The target is the N-terminal MTTase domain of ribosomal protein uS12 methylthiotransferase RimO from Gloeobacter violaceus.

Target sequence (residues cited without a prefix): ATIAVTHLGCEKNRIDTEHMLGLLAQAGYQIDSDEDKAEYVLVNTCSFIGPARTESVRTLVNLAEQGKKIIIAGCLPQMFRDELLKEIPEAVAIVGTGDYHRIVEVVERSRT

Starting antibody Fv (heavy chain H: and light chain L:, each numbered sequentially): VH: QITLKESGPTLVKPTQTLTLTCTVSGFDLTEWNVHWIRQPPGKALEWLGVIDYDGGTNYNAAFMSRLTITKDNSKNQVVLTMNNMDPVDTATYYCARDSILSPDPGYWGQGTLVTVSS VL: DIQMTQSPSSLSASVGDRVTITCKASQDISDDLAWYQQKPGKAPKLLIYDARRRITGVPDRFSGSGYGTDFTFTISSLQPEDIATYFCQQSHEGPMTFGQGTKLEIK

A model of the two together, with the target as the first chain:
């Protein structure tokens, strides 16, 4: 399966994204810079609070309209997470900040 | 479950101050904006103002001289205060939270009718 | 303030009909337009955001289109439960402003 990444956020977010991509590549996933061709898009974001929320959600909605399956990486309160998944069902998985090492497990679970 | 509920007096005399309380549940006021919007009977909705997640406020210029919105995050309460009420202010008053998908109000309280008369 | 001019003010149609309501903004609001349904005695319900995108759970017979100043809301096949007043609303710049509404009735 092919995974592209969309990075929304700070320097720390970028480092975590690189770590997750490394784990996915080791597991045999193809990492592709071309979002048009990828089956999955990993969206790594610092925050869903305030002005950052609007930009982040609009990015997710645009990807959902393109038919992508979306994996969200970020620290999200449970009530926000539940509401987000209800409104954007194309978001098939969320990986919390403490769980980035489990990205392969999460992606494989979302494929079944 | 996300809910908002408006409470306060249903009858106010002209020149008096209206105070309405919006009690929220199912979301955190430190993360979300809450709007006040009113609807005079049979007329279009009018946006009054908003208090944002960090406590900042923005008011409709038509009302800003007599309007104050405050909140208490720990009590899950947003308070509308509107001075110098007039019969033209008779309306159903709503509080509402933004949709997660857009800055548009997506979760509304049931509304409370406030009548301003002698 | 951005004025939202909605037409028609009222509309009567039969079950199964295609219904179209228009909304015109006094200035360019890009796609920052929402559509609401309001049933008597109830708060407005958000149906469409960003001119064309449905809120989850809204039936697909409801649709919206437009960009800039001219917007259209369509019910492709009117159902009895769609009796309501429909409003457009812009969020492009403050204050948020609403159309006067279109009262939709069944013949």
């Amino acid at each position: 399966a092919t995974i592209a990444v969309t990075h929304l956020g700070c320097e720390k977010n970028r480092i975590d994204t690189e770590h997750m991509l490394g784990l996915l590549a080791q597991a045999g996933y193809q990492i592709d810079s071309d979002e048009d061709k990828a089956e999955y898009v990993l969206v790594n974001t610092c925050s869903f609070i305030g002005p950052a929320r609007t930009e982040s959600v609009r990015t997710l909605v645009n990807l959902a309209e393109q038919g992508k399956k979306i994996i969200i990486a970020g620290c999200l309160p449970q009530m926000f997470r539940d509401e987000l998944l209800k409104e954007i069902p194309e978001a098939v998985a969320i990986v919390g900040t403490g769980d980035y090492h489990r990205i392969v497990e999460v992606v494989e679970r979302s494929r079944t | 479950q996300i809910t908002l509920k408006e409470s306060g007096p249903t009858l106010v005399k002209p020149t008096q101050t209206l105070t309405l309380t919006c009690t929220v549940s199912g979301f955190d006021l430190t993360e979300w904006n809450v709007h006040w919007i009113r609807q005079p009977p049979g007329k279009a909705l009018e946006w009054l103002g908003v208090i944002d997640y960090d406590g900042g406020t923005n008011y409709n210029a038509a009302f800003m001289s007599r309007l104050t919105i405050t909140k208490d995050n720990s009590k899950n309460q947003v308070v509308l205060t509107m001075n110098n009420m007039d019969p033209v202010d008779t309306a159903t008053y709503y509080c509402a939270r933004d949709s997660i998908l857009s800055p548009d109000p997506g979760y509304w309280g049931q509304g409370t009718l406030v009548t301003v008369s002698s | 303030d951005i004025q939202m001019t909605q037409s028609p003010s009222s509309l009567s149609a039969s079950v199964g009909d295609r219904v179209t309501i228009t909304c015109k903004a006094s200035q360019d609001i890009s796609d920052d337009l929402a559509w609401y349904q309001q049933k008597p005695g109830k708060a407005p319900k958000l149906l469409i955001y960003d001119a064309r995108r449905r809120i989850t759970g809204v039936p697909d017979r409801f649709s919206g289109s437009g960009y800039g100043t001219d917007f259209t809301f369509t019910i492709s096949s009117l159902q009895p439960e769609d009796i309501a007043t429909y409003f457009c609303q812009q969020s492009h710049e403050g204050p948020m402003t609403f159309g006067q509404g279109t009262k939709l009735e069944i013949k």

All structures and binding outcomes described here are computed predictions, and none rests on an experiment.

The first mutant, H:W32Y/H:D98E, scores level with the starting design, which remains the incumbent. Tyrosine lies against R53 and F80 as tryptophan does and adds a hydrogen bond to E83, while glutamate keeps aspartate's salt bridge to R53. H:E31 also reaches P77, but the backbones of H:S99 and H:I100 stop hydrogen bonding to R53, so gains and losses may cancel.

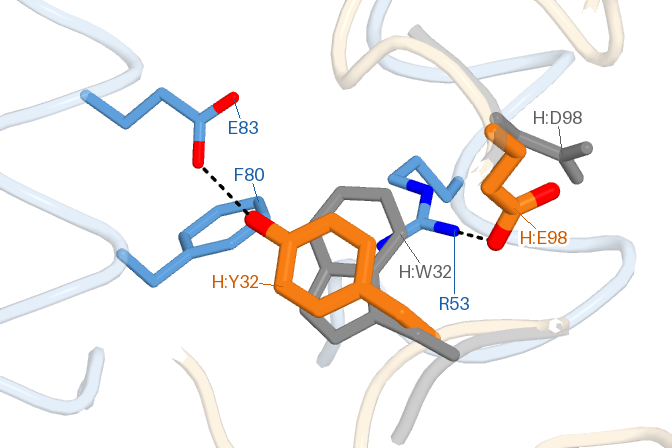
H:W32Y/H:D98E is shown with R53, F80 and E83, with old side chains in gray, new ones in orange and target residues in blue. The close-ups each come from a single predicted structure, whose polar contacts are dashed; only those that persist from model to model count as bonds in the text.

H:D98Y/H:S99E scores far below the incumbent. Both original residues hold R53, H:D98 through a salt bridge and H:S99 through its backbone. Tyrosine cannot supply the same charge pairing, but the mutant cannot be placed reliably on the target, so its contacts are unknown and neither substitution can be singled out.

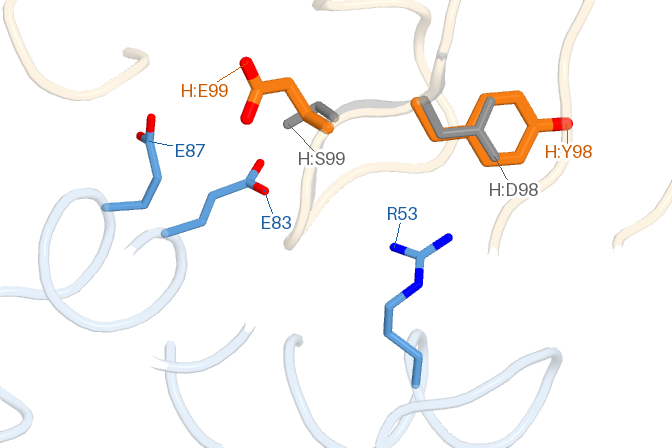
H:D98Y/H:S99E is overlaid on the incumbent's pose beside R53, E83 and E87.

The single substitution H:E31M scores above the incumbent and is carried forward. In this CDR-H1 position, glutamate rests only against I49, whereas methionine spreads across F48, I49, M79 and F80 and hydrogen bonds to R53 through its backbone. A flexible, nonpolar side chain probably suits this hydrophobic patch better than a carboxylate does. The gain comes even though H:D98, H:S99 and H:I100 lose their polar links to R53.

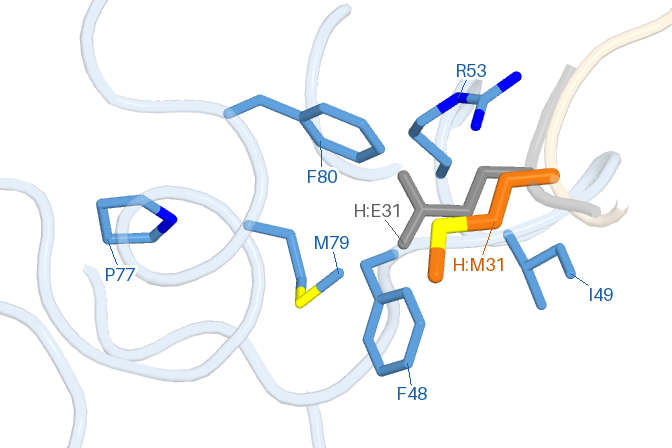
H:E31M is shown among F48, I49, R53, P77, M79 and F80.

With H:T30F/H:I100Y, the design scores far below the incumbent. Beforehand, H:T30 only grazes I49, while H:I100 in CDR-H3 sits against F80, E83, L84 and E87. Both replacements are bulkier and might crowd the interface, but the prediction yields no dependable binding geometry against which to check this.

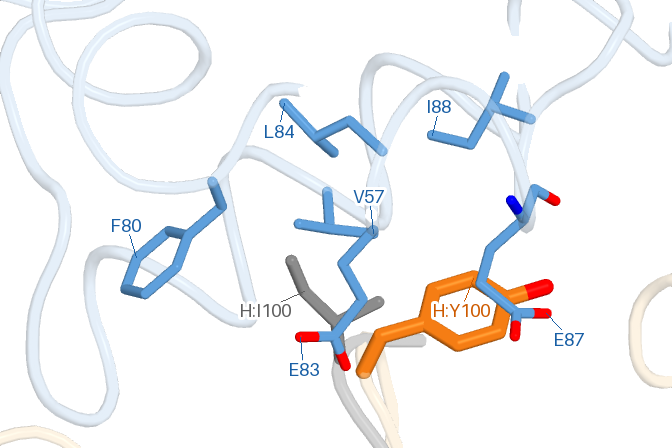
H:I100Y is overlaid on the incumbent's pose with V57, F80, E83, L84, E87 and I88.

The mutant H:M31V/H:Y107E scores below the incumbent. Valine retains only F48 from methionine's patch and loses the backbone bond to R53, plausibly because a short, branched side chain lacks the reach. H:E107 gives up tyrosine's packing and hydrogen bond with E83, a residue of like charge. New salt bridges from H:D98 to R53 and from L:D32 to R58 do not make up the difference.

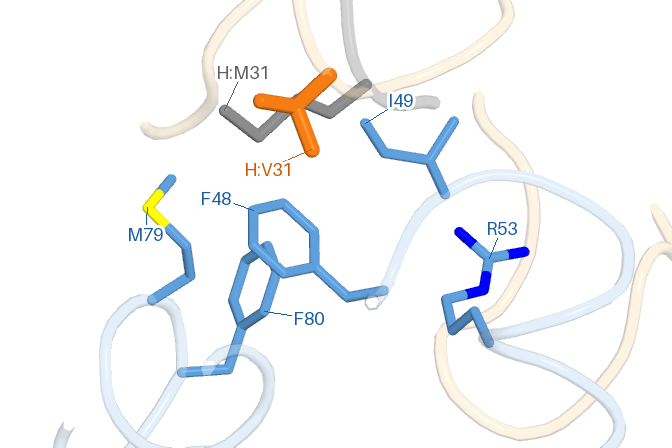
H:M31V appears with F48, I49, R53, M79 and F80.

In the light chain, L:Y49W/L:R52H scores below the incumbent. Tryptophan at framework position L:49 settles against V61, which tyrosine only brushes. In CDR-L2, histidine replaces arginine's salt bridge to E65 with a hydrogen bond. The lost charge pair may outweigh the added packing, although the substitutions are not tested separately.

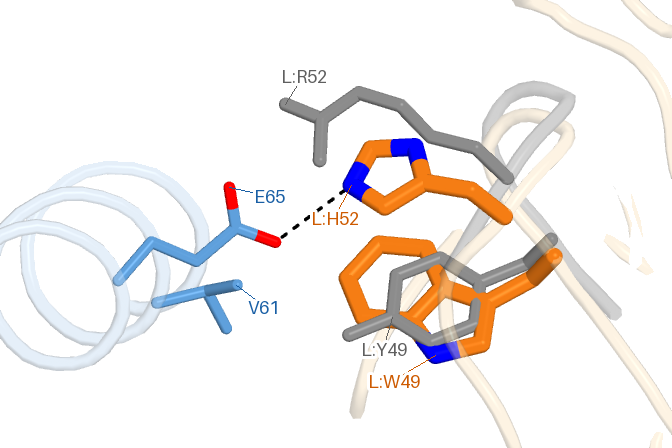
L:Y49W/L:R52H is drawn beside V61 and E65.

H:D98E/H:I100F scores above the incumbent and takes its place. H:D98 has no stable target contact at this stage, and the longer glutamate restores the salt bridge to R53. Phenylalanine keeps isoleucine's contacts with F80, E83, L84 and E87 and extends to R53 and V57, suggesting that the ring fills this helical surface more completely. Among other shifts, L:D32 pairs with R58 and L:T56 hydrogen bonds to E87, while H:R97 and H:Y107 lose their polar links to E83. The credit belongs to the substitutions jointly.

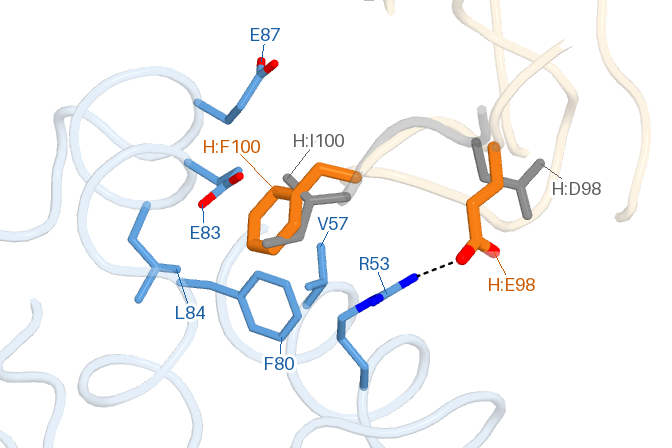
H:D98E/H:I100F is shown with R53, V57, F80, E83, L84 and E87.

The pair H:M31E/H:F100I scores below the incumbent. Glutamate keeps the backbone bond to R53 but leaves F48, M79 and F80, and isoleucine no longer reaches R53 or V57. H:R97 regains its salt bridge to E83. Because H:E98 is still present, the result supports the combined value of methionine and phenylalanine, probably through their broader nonpolar coverage.

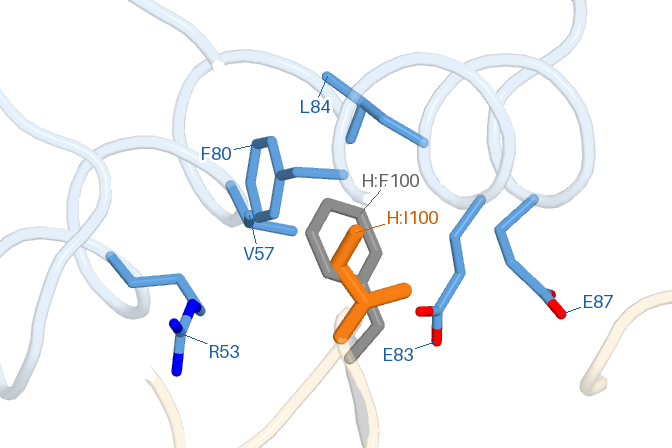
H:F100I is viewed against R53, V57, F80, E83, L84 and E87.

On its own, H:L101Y scores far below the incumbent. Leucine at this CDR-H3 position lies against E87, and tyrosine keeps that contact while adding a hydrogen bond. Elsewhere, H:W32 parts from E83 and L:D32 from R58. These changes do not readily explain so large a drop, but a bulky ring with a polar tip may fit poorly near the nonpolar V57, V61 and I88.

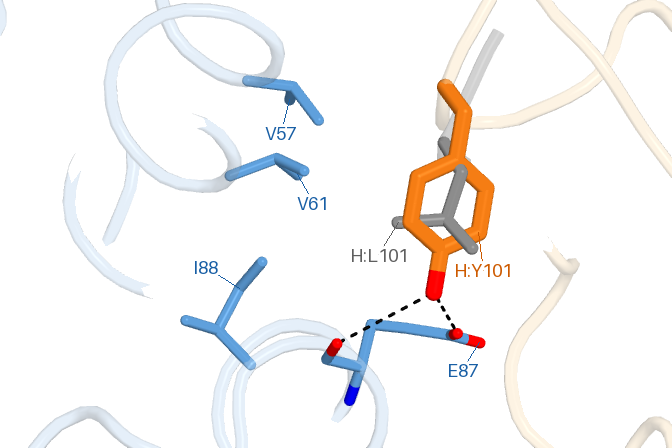
H:L101Y is shown near V57, V61, E87 and I88.

L:R53H/L:T56Y, both in CDR-L2, scores below the incumbent. L:R53 lies along V61, hydrogen bonds to N62 and forms a salt bridge with E65, whereas histidine merely rests against V61 and E65. Tyrosine at L:56 trades threonine's hydrogen bond to E87 for packing against K86. At both sites polar bonds give way to simple packing, which is a likely source of the loss.

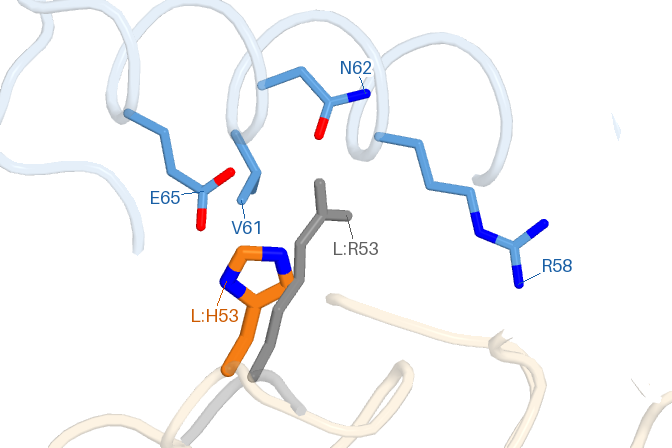
L:R53H appears alongside R58, V61, N62 and E65.

The mutant H:Y107F/L:G94E scores above the incumbent, and both substitutions are kept. H:Y107 only skims K86 and E87, and phenylalanine makes no lasting target contact. Neither glycine nor glutamate at L:94 in CDR-L3 engages the target. H:Y53 regains contact with G50, while H:W32 loses E83 and L:D32 loses its salt bridge to R58. The contacts do not explain the improvement.

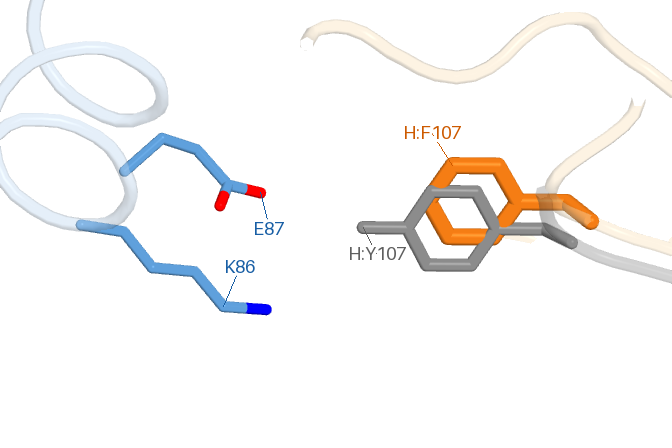
H:Y107F is drawn with K86 and E87.

Combining H:Y53A/H:F100Y gives a mutant that scores far below the incumbent. Alanine removes the CDR-H2 ring that covers the target loop at I49 and G50, and tyrosine adds a hydroxyl to a ring that sits among V57, F80 and L84. No trustworthy pose emerges. Both mutants with tyrosine at H:100 fare this way, which suggests that the hydroxyl is unwelcome, though each carries another substitution.

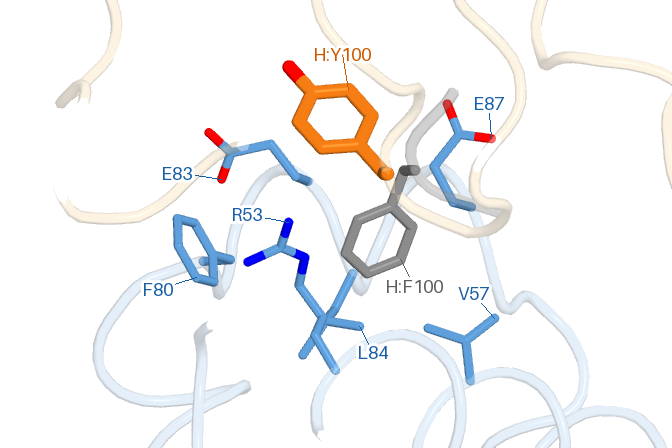
H:F100Y is shown with R53, V57, F80, E83, L84 and E87.

H:L101N/L:R52N scores far below the incumbent. Asparagine at H:101 keeps leucine's contact with E87 and adds a hydrogen bond, while asparagine at L:52 abandons the salt bridge to E65. H:M31 also loses its backbone bond to R53, although L:D31 gains a salt bridge to R58. As with tyrosine, a hydrogen bond from H:101 to E87 accompanies a poor result, but here the missing arginine may share the blame.

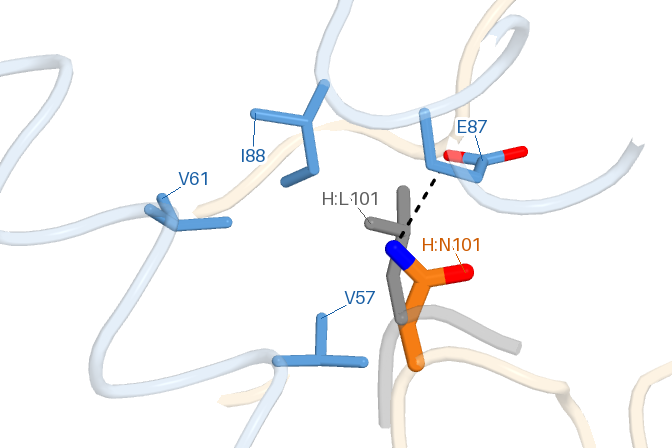
H:L101N appears beside V57, V61, E87 and I88.

Tested alone, L:R52K scores below the incumbent. Lysine preserves the positive charge but holds no steady contact with the target, and the salt bridge to E65 disappears. Charge alone therefore seems insufficient: arginine's longer reach and broad guanidinium group probably allow it to meet this carboxylate.

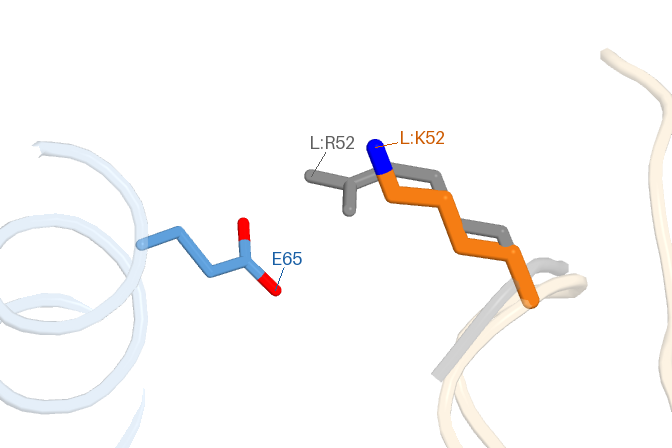
L:R52K is shown next to E65.

With H:Y53R/L:D50N, the mutant scores far below the incumbent. Arginine leaves tyrosine's place over I49 and G50, lying against F48 and hydrogen bonding to the backbones of S47 and F48. Neutral asparagine loses aspartate's salt bridge to R58 and only brushes R58 and V61. L:R53 also loses its bonds to N62 and E65. H:L101 gains nonpolar contacts, but these apparently cannot offset the altered loop packing and the disrupted CDR-L2 network.

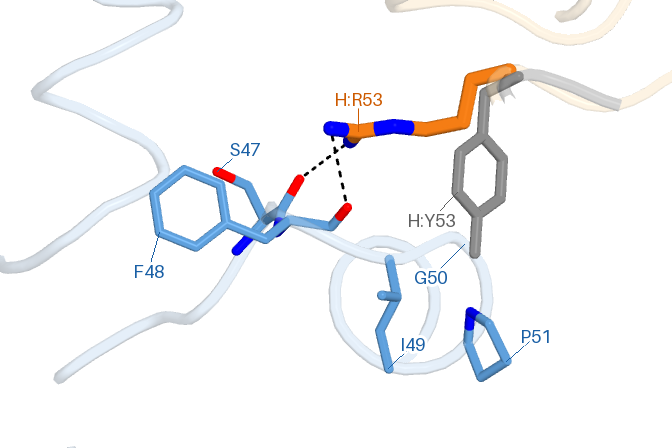
H:Y53R is drawn with S47, F48, I49, G50 and P51.

H:F100M/L:R52K scores far below the incumbent. Methionine keeps F80, E83 and L84 but loses phenylalanine's contacts with R53, V57 and E87, and lysine scarcely reaches E65. Since L:R52K alone causes a smaller drop, the additional loss points to H:F100M. A broad, rigid ring seems to serve this site better than a flexible nonpolar chain.

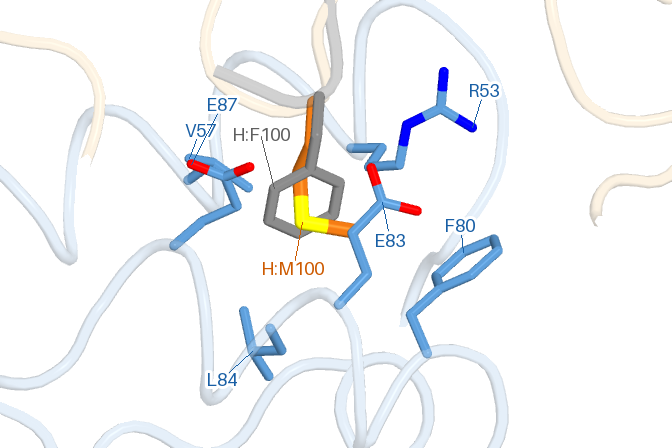
H:F100M is viewed among R53, V57, F80, E83, L84 and E87.

The substitution H:L101A scores below the incumbent. Alanine still touches E87 and also meets V57, and neighboring H:F100 gains contact with L76 and a backbone bond to R53, while H:M31 loses its own bond to R53. The loop may settle differently around the smaller residue without replacing leucine's nonpolar bulk. Even so, trimming this side chain costs less than enlarging it to tyrosine.

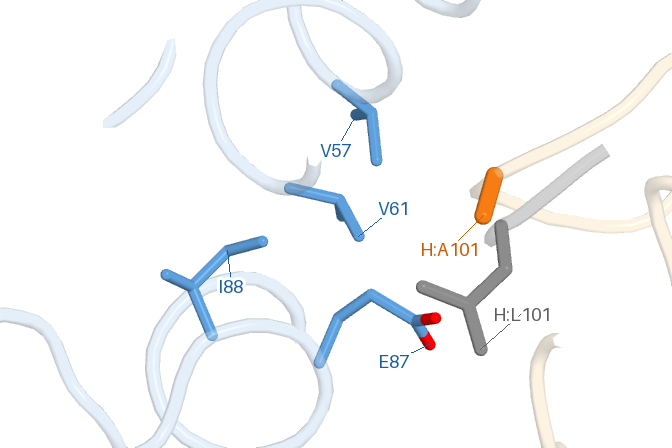
H:L101A is shown with V57, V61, E87 and I88.

H:L101I/L:Y49N scores about even with the incumbent, which is retained. Isoleucine extends leucine's contact with E87 to V57, V61 and I88, while asparagine loses tyrosine's marginal touch on V61. L:D31 and L:D32 gain salt bridges to R58, and L:R53 exchanges its hydrogen bond to N62 for one to the E87 backbone. An aliphatic residue of leucine's size appears acceptable at H:101, although opposing effects of the substitutions cannot be excluded.

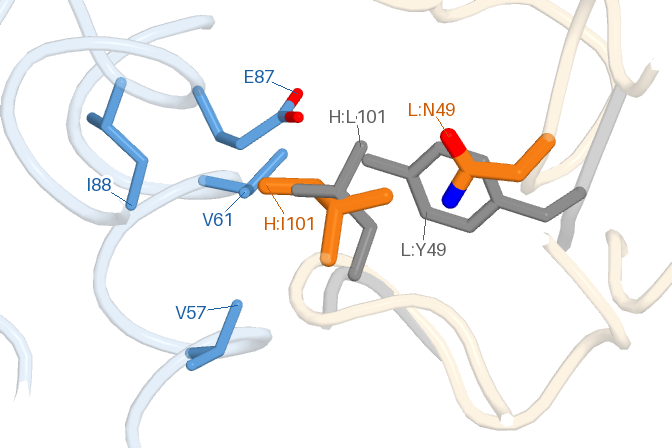
H:L101I/L:Y49N appears with V57, V61, E87 and I88.

The best design overall is the incumbent carrying H:E31M/H:D98E/H:I100F/H:Y107F/L:G94E. It scores far above the starting design, and its interface is predicted with moderate confidence.

Final sequence: VH: QITLKESGPTLVKPTQTLTLTCTVSGFDLTMWNVHWIRQPPGKALEWLGVIDYDGGTNYNAAFMSRLTITKDNSKNQVVLTMNNMDPVDTATYYCARESFLSPDPGFWGQGTLVTVSS VL: DIQMTQSPSSLSASVGDRVTITCKASQDISDDLAWYQQKPGKAPKLLIYDARRRITGVPDRFSGSGYGTDFTFTISSLQPEDIATYFCQQSHEEPMTFGQGTKLEIK

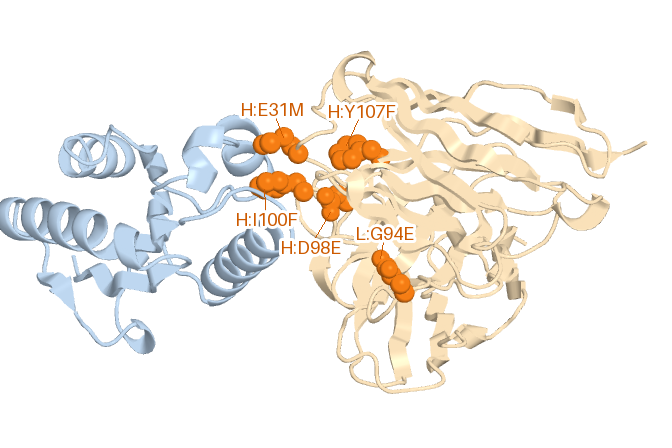
The final complex is shown with the target in pale blue, the binder in pale orange and the side chains that differ from the start as orange spheres.

Against this target, the predictions favor nonpolar heavy-chain packing flanked by charge pairs. Methionine at H:31 covers F48, M79 and F80, and it is the only retained substitution whose benefit is shown in isolation. Phenylalanine is preferred at H:100, where it spans the surface from R53 and V57 to F80, E83, L84 and E87. Beside it, H:101 favors a medium-sized aliphatic residue, either leucine or possibly isoleucine. The best design also keeps H:W32 against R53 and F80, H:Y53 over I49 and G50, and H:P103 against T54.

The favored polar arrangement pairs H:E98 with R53, L:D50 with R58, and L:R52 and L:R53 with E65, supported by hydrogen bonds from L:R53 to N62 and from L:T56 to E87. H:F107 and L:E94 are favored together, without an evident contact role.

The predictions disfavor glutamate at H:31, tyrosine or alanine at H:101, and even the conservative lysine at L:52. Evidence from paired substitutions also argues against tyrosine or methionine at H:100, asparagine at H:101, removing the H:Y53 ring, and neutralizing the CDR-L2 charges. An added hydrogen bond does not by itself raise predicted affinity here; side-chain shape and the reach of each charged group appear to matter more.